Designing a minibinder against a Desulfuromonas hydrogenase maturation protease

A glutamate set among the leucines of one helix is the most distinctive residue of this site on the hydrogenase maturation protease from Desulfuromonas sp. A neighbouring helix adds more leucine and an aspartate. The binder is a helical protein of 92 residues.

Target: MSVKTRIIGVGNPLCGDDGIGVALVERLRAAELPHGVELLDGGLGGLSLIDYFADVEQVILVDAVDFGAAAGEIVHLDFAELSLDDSTSLQQLHAGLAPLMLLACELHPSVRVDLVAVQPAAMQPGTSLSPAVEAGLSRLERVVFTLLT

Starting design: MTEEEKEQYEEAKEVFIQMIEVINDKLKEKGEKKLSKKTKKRLKIIASSYSYERLKKVMRIVIEIFSEVVPENGGSKDKLELYEKIIKVIEQ

A model of the two together, with the target as the first chain:
């Protein structure tokens, strides 16, 4: 059976809300997923993830991103078409994931790439998920499930 | 293309390959998974098949990754020289 969709949680689970992507992936391991869905702990992210964009129809990245919103807010970005000249898209993506997502689209133009970003409250080392972000895990799971259909 | 533009294009291709190899070596140094042979091959195809202008656009994307992976003061003299070559190509 081939993998259709890869869900990749990114971030540091030892640093508060930066662990939300990994926390979601761990939560999803207990869920009933459609056939062809693979879960990946993507660590801190970076170029090493680029190989996980190969030979799938879709990649869903889940990460904590500061959009200046209230803690726990969720934003979805759909990369249906790559634009190397779209400076607005580059400014909306933090340096950590923006170059990876753009390069992945260049290398794998047929793959749908989705980012689901959660506004963090706190990311101090040695802390767990904040109450606002932890309370949103069920909604985050539902957002990700809507992208699978 | 002028003869000067052809030389710049050939240099850009070489610089792009060097960028990828340095990033790959740094991933290994950090204990991360290196780029697969398949991915490295695809990147080399980009270097050989893209127009000069499109290759420069891709290099602008990759330089941001290069800067995050290769610390500005943690590299050798050779890595600093490569960074300068990258900037020269991109700014042309």
């Amino acid at each position: 059976m081939s993998v259709k969709t890869r869900i990749i949680g990114v971030g540091n689970p030892l640093c508060g809300d930066d662990g939300i992507g990994v926390a979601l992936v761990e939560r999803l391991r207990a869920a009933e997923l459609p056939h062809g869905v693979e879960l990946l702990d993507g660590g801190l992210g970076g170029l090493s993830l680029i190989d996980y964009f190969a030979d799938v129809e879709q990649v869903i990245l889940v990460d904590a991103v500061d959009f200046g919103a209230a803690a726990g807010e969720i934003v979805h970005l759909d990369f249906a078409e790559l634009s190397l000249d779209d400076s607005t898209s580059l400014q909306q993506l933090h340096a950590g994931l923006a170059p990876l997502m753009l390069l992945a689209c260049e290398l794998h133009p047929s793959v749908r790439v989705d980012l689901v970003a959660v506004q963090p409250a706190a990311m101090q080392p040695g802390t767990s998920l904040s109450p606002a972000v932890e309370a949103g895990l069920s909604r985050l799971e539902r957002v990700v499930f809507t992208l699978l259909t | 293309m002028t003869e000067e533009e052809k030389e710049q294009y050939e240099e850009a291709k070489e610089v792009f390959i060097q960028m990828i190899e340095v990033i790959n070596d740094k991933l290994k140094e950090k204990g991360e998974k290196k780029l697969s042979k398949k991915t490295k091959k695809r990147l080399k195809i980009i270097a050989s098949s893209y127009s000069y202008e499109r290759l420069k656009k891709v290099m602008r994307i990759v330089i941001e990754i290069f800067s995050e992976v290769v610390p500005e003061n943690g590299g050798s003299k050779d890595k600093l020289e490569l960074y300068e070559k990258i900037i020269k190509v991109i700014e042309q």

Every structure and verdict here comes from prediction, and none from experiment. Each step mutates the running best and is compared with it.

Step 1. I61L is expected to help. In binder helix 3, isoleucine lies against target L84, P99 and L102, while leucine keeps the last two and trades L84 for L103. Binder I65 also gains contact with target G46, L100 and L103. Moving the side chain's branch away from the backbone may let this helix settle better onto the hydrophobic patch. L61 is carried forward.

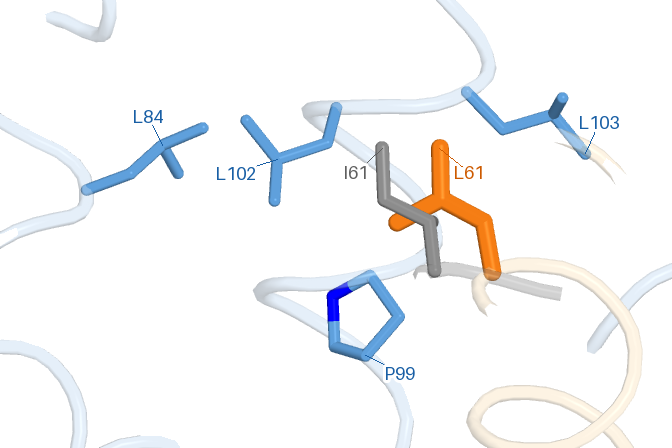
Binder I61L beside target L84, P99, L102 and L103, with the old side chain gray, the new one orange and target residues blue. In every panel, a dashed line is a polar contact in that particular model; only those that persist from model to model count as bonds in the text.

Step 2. With Y50F, predicted binding is weaker. This binder loop tyrosine rests on target E106, and in the starting design it hydrogen bonds to it. The phenylalanine variant cannot be placed reliably, which suggests that the ring needs its hydroxyl beside the carboxylate. Y50 stays.

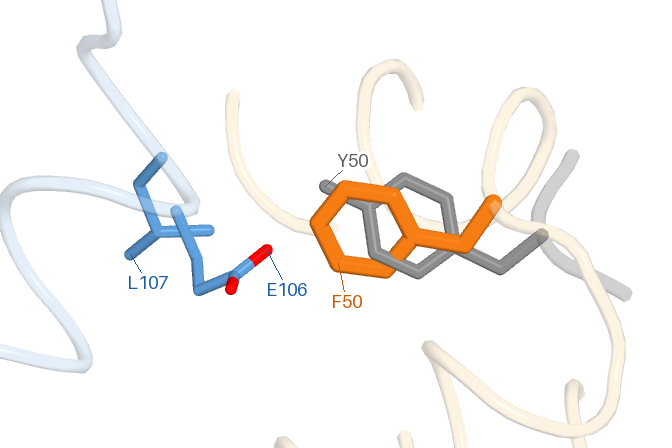
Binder Y50F with target E106 and L107.

Step 3. T39S is expected to hurt. The threonine, in binder helix 2, hydrogen bonds to target D51, and with serine the binding arrangement becomes uncertain. Both have a hydroxyl, so the missing methyl may matter, either for packing or for orienting that hydroxyl. T39 is retained.

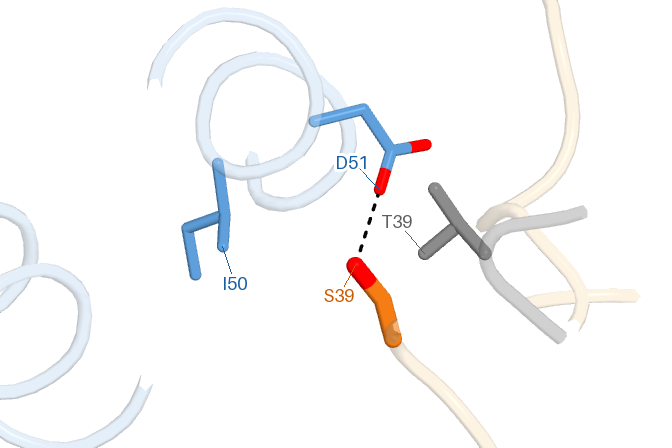
Binder T39S with target I50 and D51.

Step 4. N24D/L27E/I46M/R54K gives stronger predicted binding. In binder helix 1, L27 only grazes target S48, whereas E27 lies against target G46 and L47 and hydrogen bonds to the L47 backbone. Binder D24 brushes L47, where asparagine had no lasting contact. In helix 2, M46 keeps isoleucine's contact with target L107 and adds E106, while K54 in helix 3 preserves arginine's salt bridge to E106.

Elsewhere, binder R42 gains packing on target L107, and contacts lapse between binder Y50, L61 and I65 and target E106, L103 and G46, respectively. The new backbone bond and methionine's reach are plausible contributors, but no mutation can be credited alone. All four enter the running best.

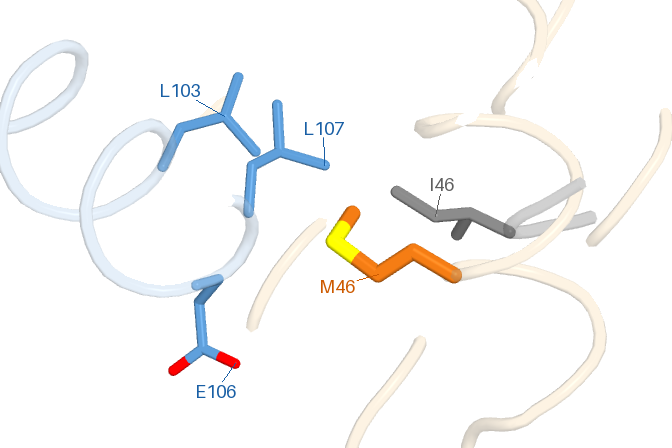
Binder I46M with target L103, E106 and L107.

Step 5. K54N makes predicted binding much weaker. The binder lysine forms a salt bridge with target E106, and the variant has no dependable placement. Arginine and lysine both make that bridge, so the short, neutral asparagine probably lacks the necessary reach and charge. K54 remains.

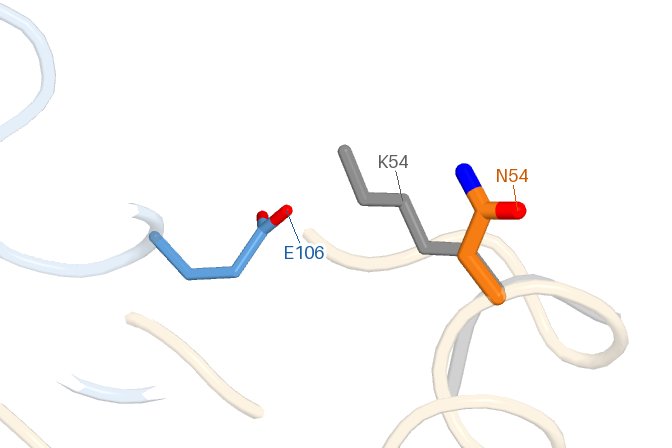
Binder K54N, laid onto the earlier design's pose, with target E106.

Step 6. I90L is expected to hurt. The position is in binder helix 4, and neither residue holds a persistent contact with the target. The contacts do not explain this result, and I90 is kept.

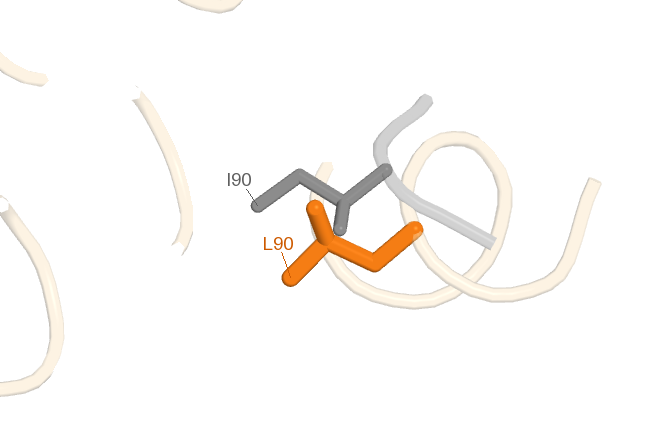
Binder I90L, with no target residue close enough to draw.

Step 7. Predicted binding is stronger with E32M. In this binder loop, glutamate hydrogen bonds to the backbone of target L44, and methionine packs against that leucine instead. Binder L43 gains target L103, while binder E27 loses its packing on target L47. Covering a nonpolar side chain may be worth more here than a hydrogen bond that competes with water. M32 is adopted.

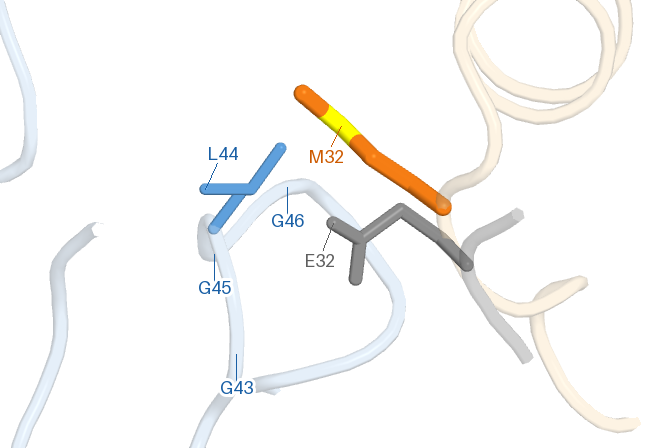
Binder E32M with target G43, L44, G45 and G46.

Step 8. E27D/E68D is expected to hurt badly. Binder E27 rests on target G46 and bonds to the L47 backbone, but aspartate, one carbon shorter, only skims L47. In helix 3, D68 loses glutamate's faint contact with target A95 and G96. Binder I20, V58 and V62 also come away from target L47, E106 and L103, respectively. The lost backbone bond is the likelier cause, though the pair does not isolate it. Neither mutation is kept.

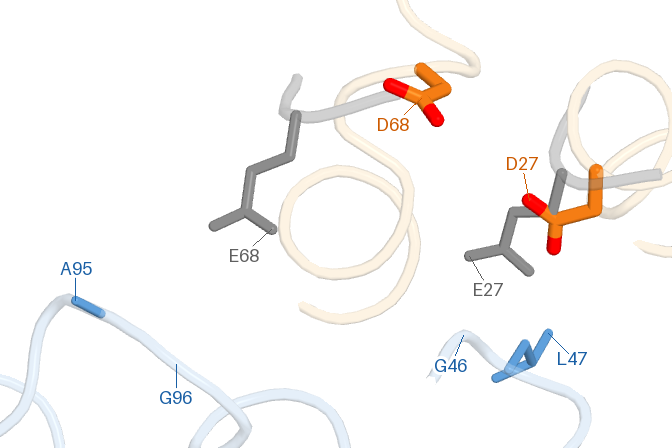
Binder E27D/E68D with target G46, L47, A95 and G96.

Step 9. For E27N alone, predicted binding is far weaker. The glutamate's contacts with target G46 and L47 give way to an unresolved pose. Asparagine is as short as aspartate and also uncharged, which supports the idea that a polar residue here needs glutamate's length to reach the backbone. E27 stays.

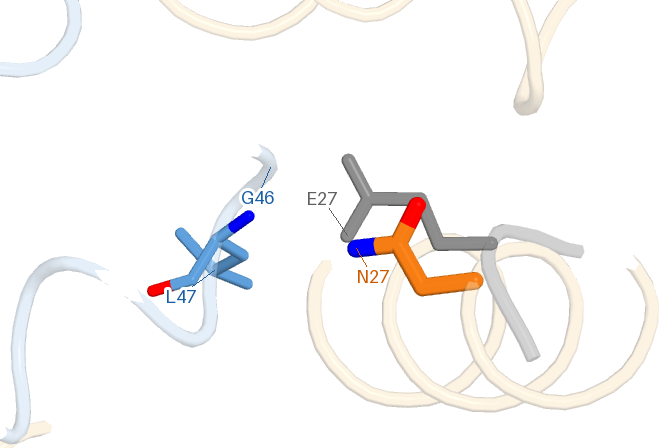
Binder E27N with target G46 and L47.

Step 10. R42Y/K54Q/L61I/E64D sharply weakens predicted binding. In the running best, binder R42 bonds to the backbone of target L107 and lies against L107 and H108, and K54 pairs with target E106. Binder L61 covers target L84, L102 and L103, and E64 touches target P99. The variant has no trustworthy pose in which to trace these contacts. Removing the charge at 54 echoes step 5 and L61I reverses step 1, but the blame cannot be divided. All four are dropped.

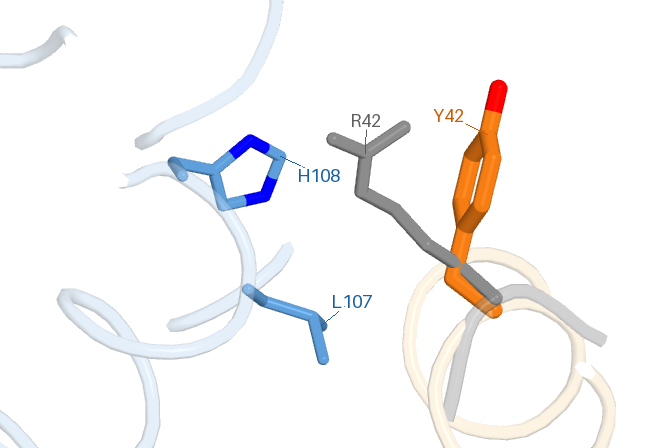
Binder R42Y, laid onto the earlier design's pose, with target L107 and H108.

Step 11. M46Q is expected to hurt a great deal. The binder methionine spans target E106 and L107, and with glutamine the prediction finds no convincing fit. The two are similar in length, and isoleucine also packs on L107, so the likely problem is a polar amide on a hydrophobic surface. M46 is retained.

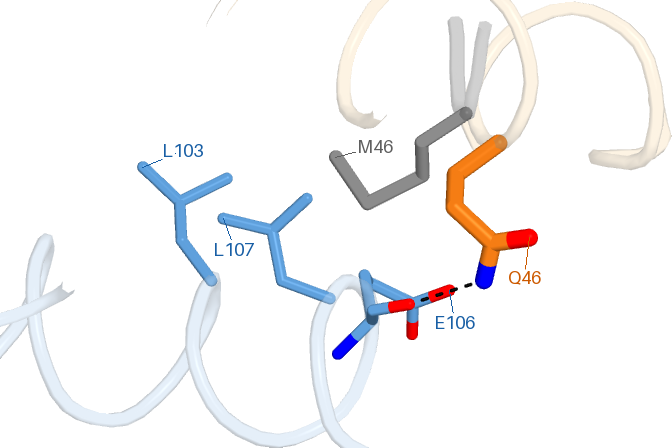
Binder M46Q with target L103, E106 and L107.

Step 12. E64M/E68Q is expected to help. Both positions are in binder helix 3. M64 keeps glutamate's contact with target P99 and extends to L93, while Q68 only brushes target G96, having lost a marginal contact with A95. A flexible nonpolar chain suits proline and leucine, making M64 the more plausible contributor, although the pair also removes two negative charges. Both join the running best.

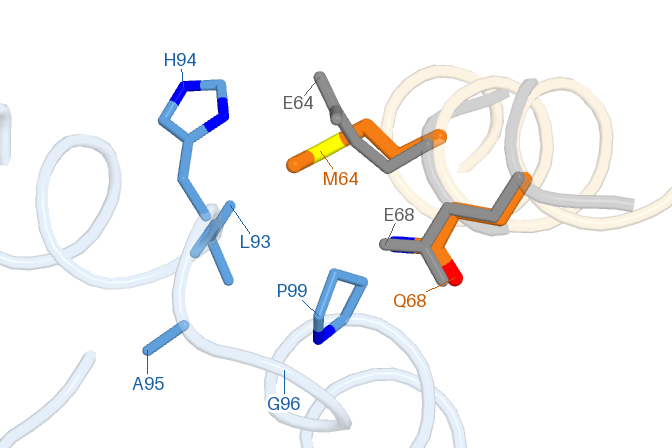
Binder E64M/E68Q with target L93, H94, A95, G96 and P99.

Step 13. Under E27F/M46I/V58Y/M64L, predicted binding is much weaker. Binder E27 had supplied the bond to the target L47 backbone, M46 had covered target E106 and L107, V58 had touched E106, and M64 had reached target L93 and P99. No reliable complex emerges for the variant. Phenylalanine cannot make that hydrogen bond, tyrosine may crowd the space valine fills, and both methionines lose reach, but these effects cannot be separated. The running best is unchanged.

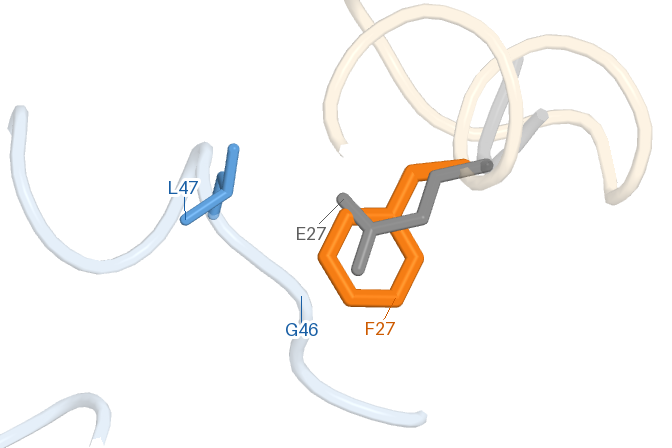
Binder E27F, laid onto the earlier design's pose, with target G46 and L47.

Step 14. R42Y/F66L is expected to hurt severely. Binder R42 packs against target L107 and bonds to its backbone, whereas tyrosine makes only glancing contact. Binder M46 and Y50 both lose their hold on target E106. Position 66, in helix 3, has no sustained target contact with either residue, so any effect there is probably indirect, perhaps through the binder's own packing. Both mutations are discarded.

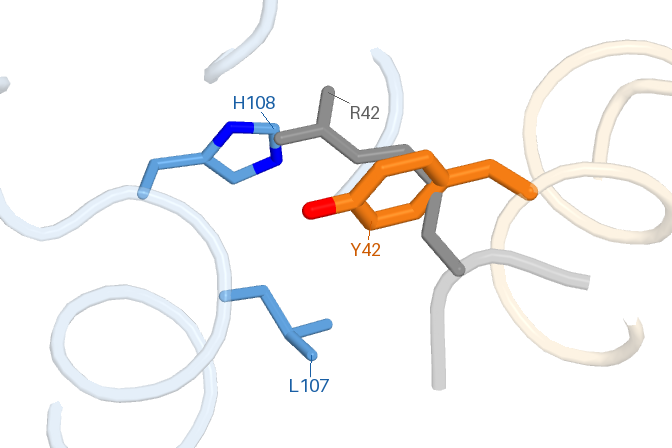
Binder R42Y with target L107 and H108.

Step 15. T39S/R42Y leaves predicted binding weaker. Binder S39 still hydrogen bonds to target D51 but loses threonine's packing on target I50, consistent with a role for the methyl. This time binder Y42 keeps the L107 backbone bond and lies against target L107 and H108, and binder E27 regains packing on target L47. Yet binder M46 and Y50 again lose target E106. That repeated loss hints that tyrosine at 42 disturbs its neighbours, though it is never tried alone. Neither mutation is kept.

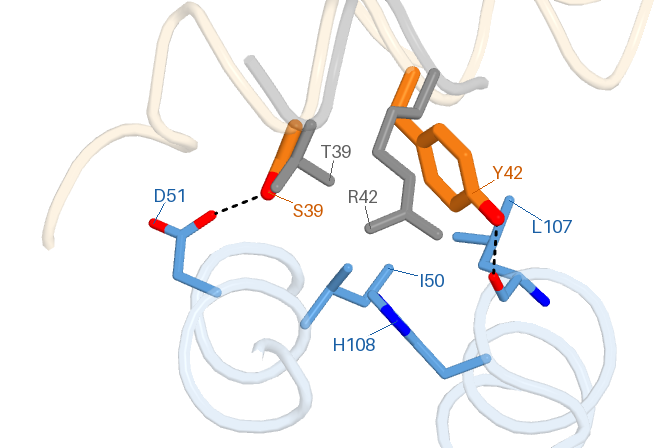
Binder T39S/R42Y with target I50, D51, L107 and H108.

The best design overall comes from step 12 and carries N24D/L27E/E32M/I46M/R54K/I61L/E64M/E68Q. Its modelled interface is confident, and its predicted binding is far stronger than that of the start.

Final design: MTEEEKEQYEEAKEVFIQMIEVIDDKEKEKGMKKLSKKTKKRLKIMASSYSYEKLKKVMRLVIMIFSQVVPENGGSKDKLELYEKIIKVIEQ

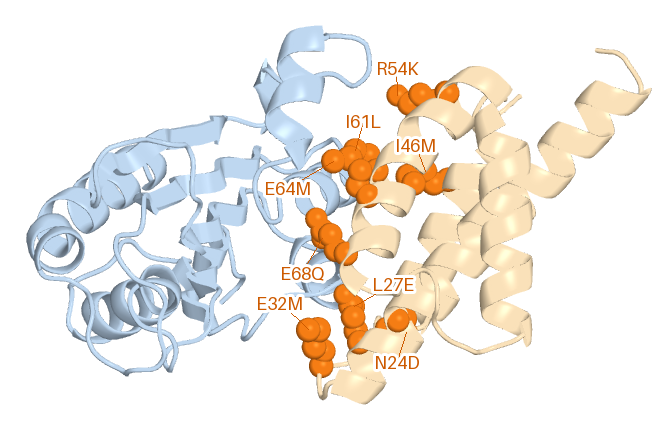
The whole final complex, with the target pale blue, the binder pale orange and the side chains that differ from the start as orange spheres.

The predictions favor a hydrophobic centre held by well-placed polar contacts. Binder L43, M46, L61, V62, M64 and I65 cover the target's leucine-rich surface around P99, L103 and L107. Leucine is preferred to isoleucine at 61, and methionine suits 46 and 64, although both arrived alongside other mutations. On the other side, binder I20, I23 and L35 surround target L47, and M32 covers target L44.

Among the polar positions, the predictions favor a long positive side chain at binder 54 and tyrosine at 50, both facing target E106. They also favor glutamate at 27 for the target L47 backbone, threonine at 39 for target D51 and I50, and probably arginine at 42 for the L107 backbone. Binder S36 and K57 add bonds to target D51 and D85 but are never varied. The changes to avoid are short polar residues at 27, a neutral residue at 54, a polar amide at 46, and removal of the hydroxyl at 50 or the methyl at 39.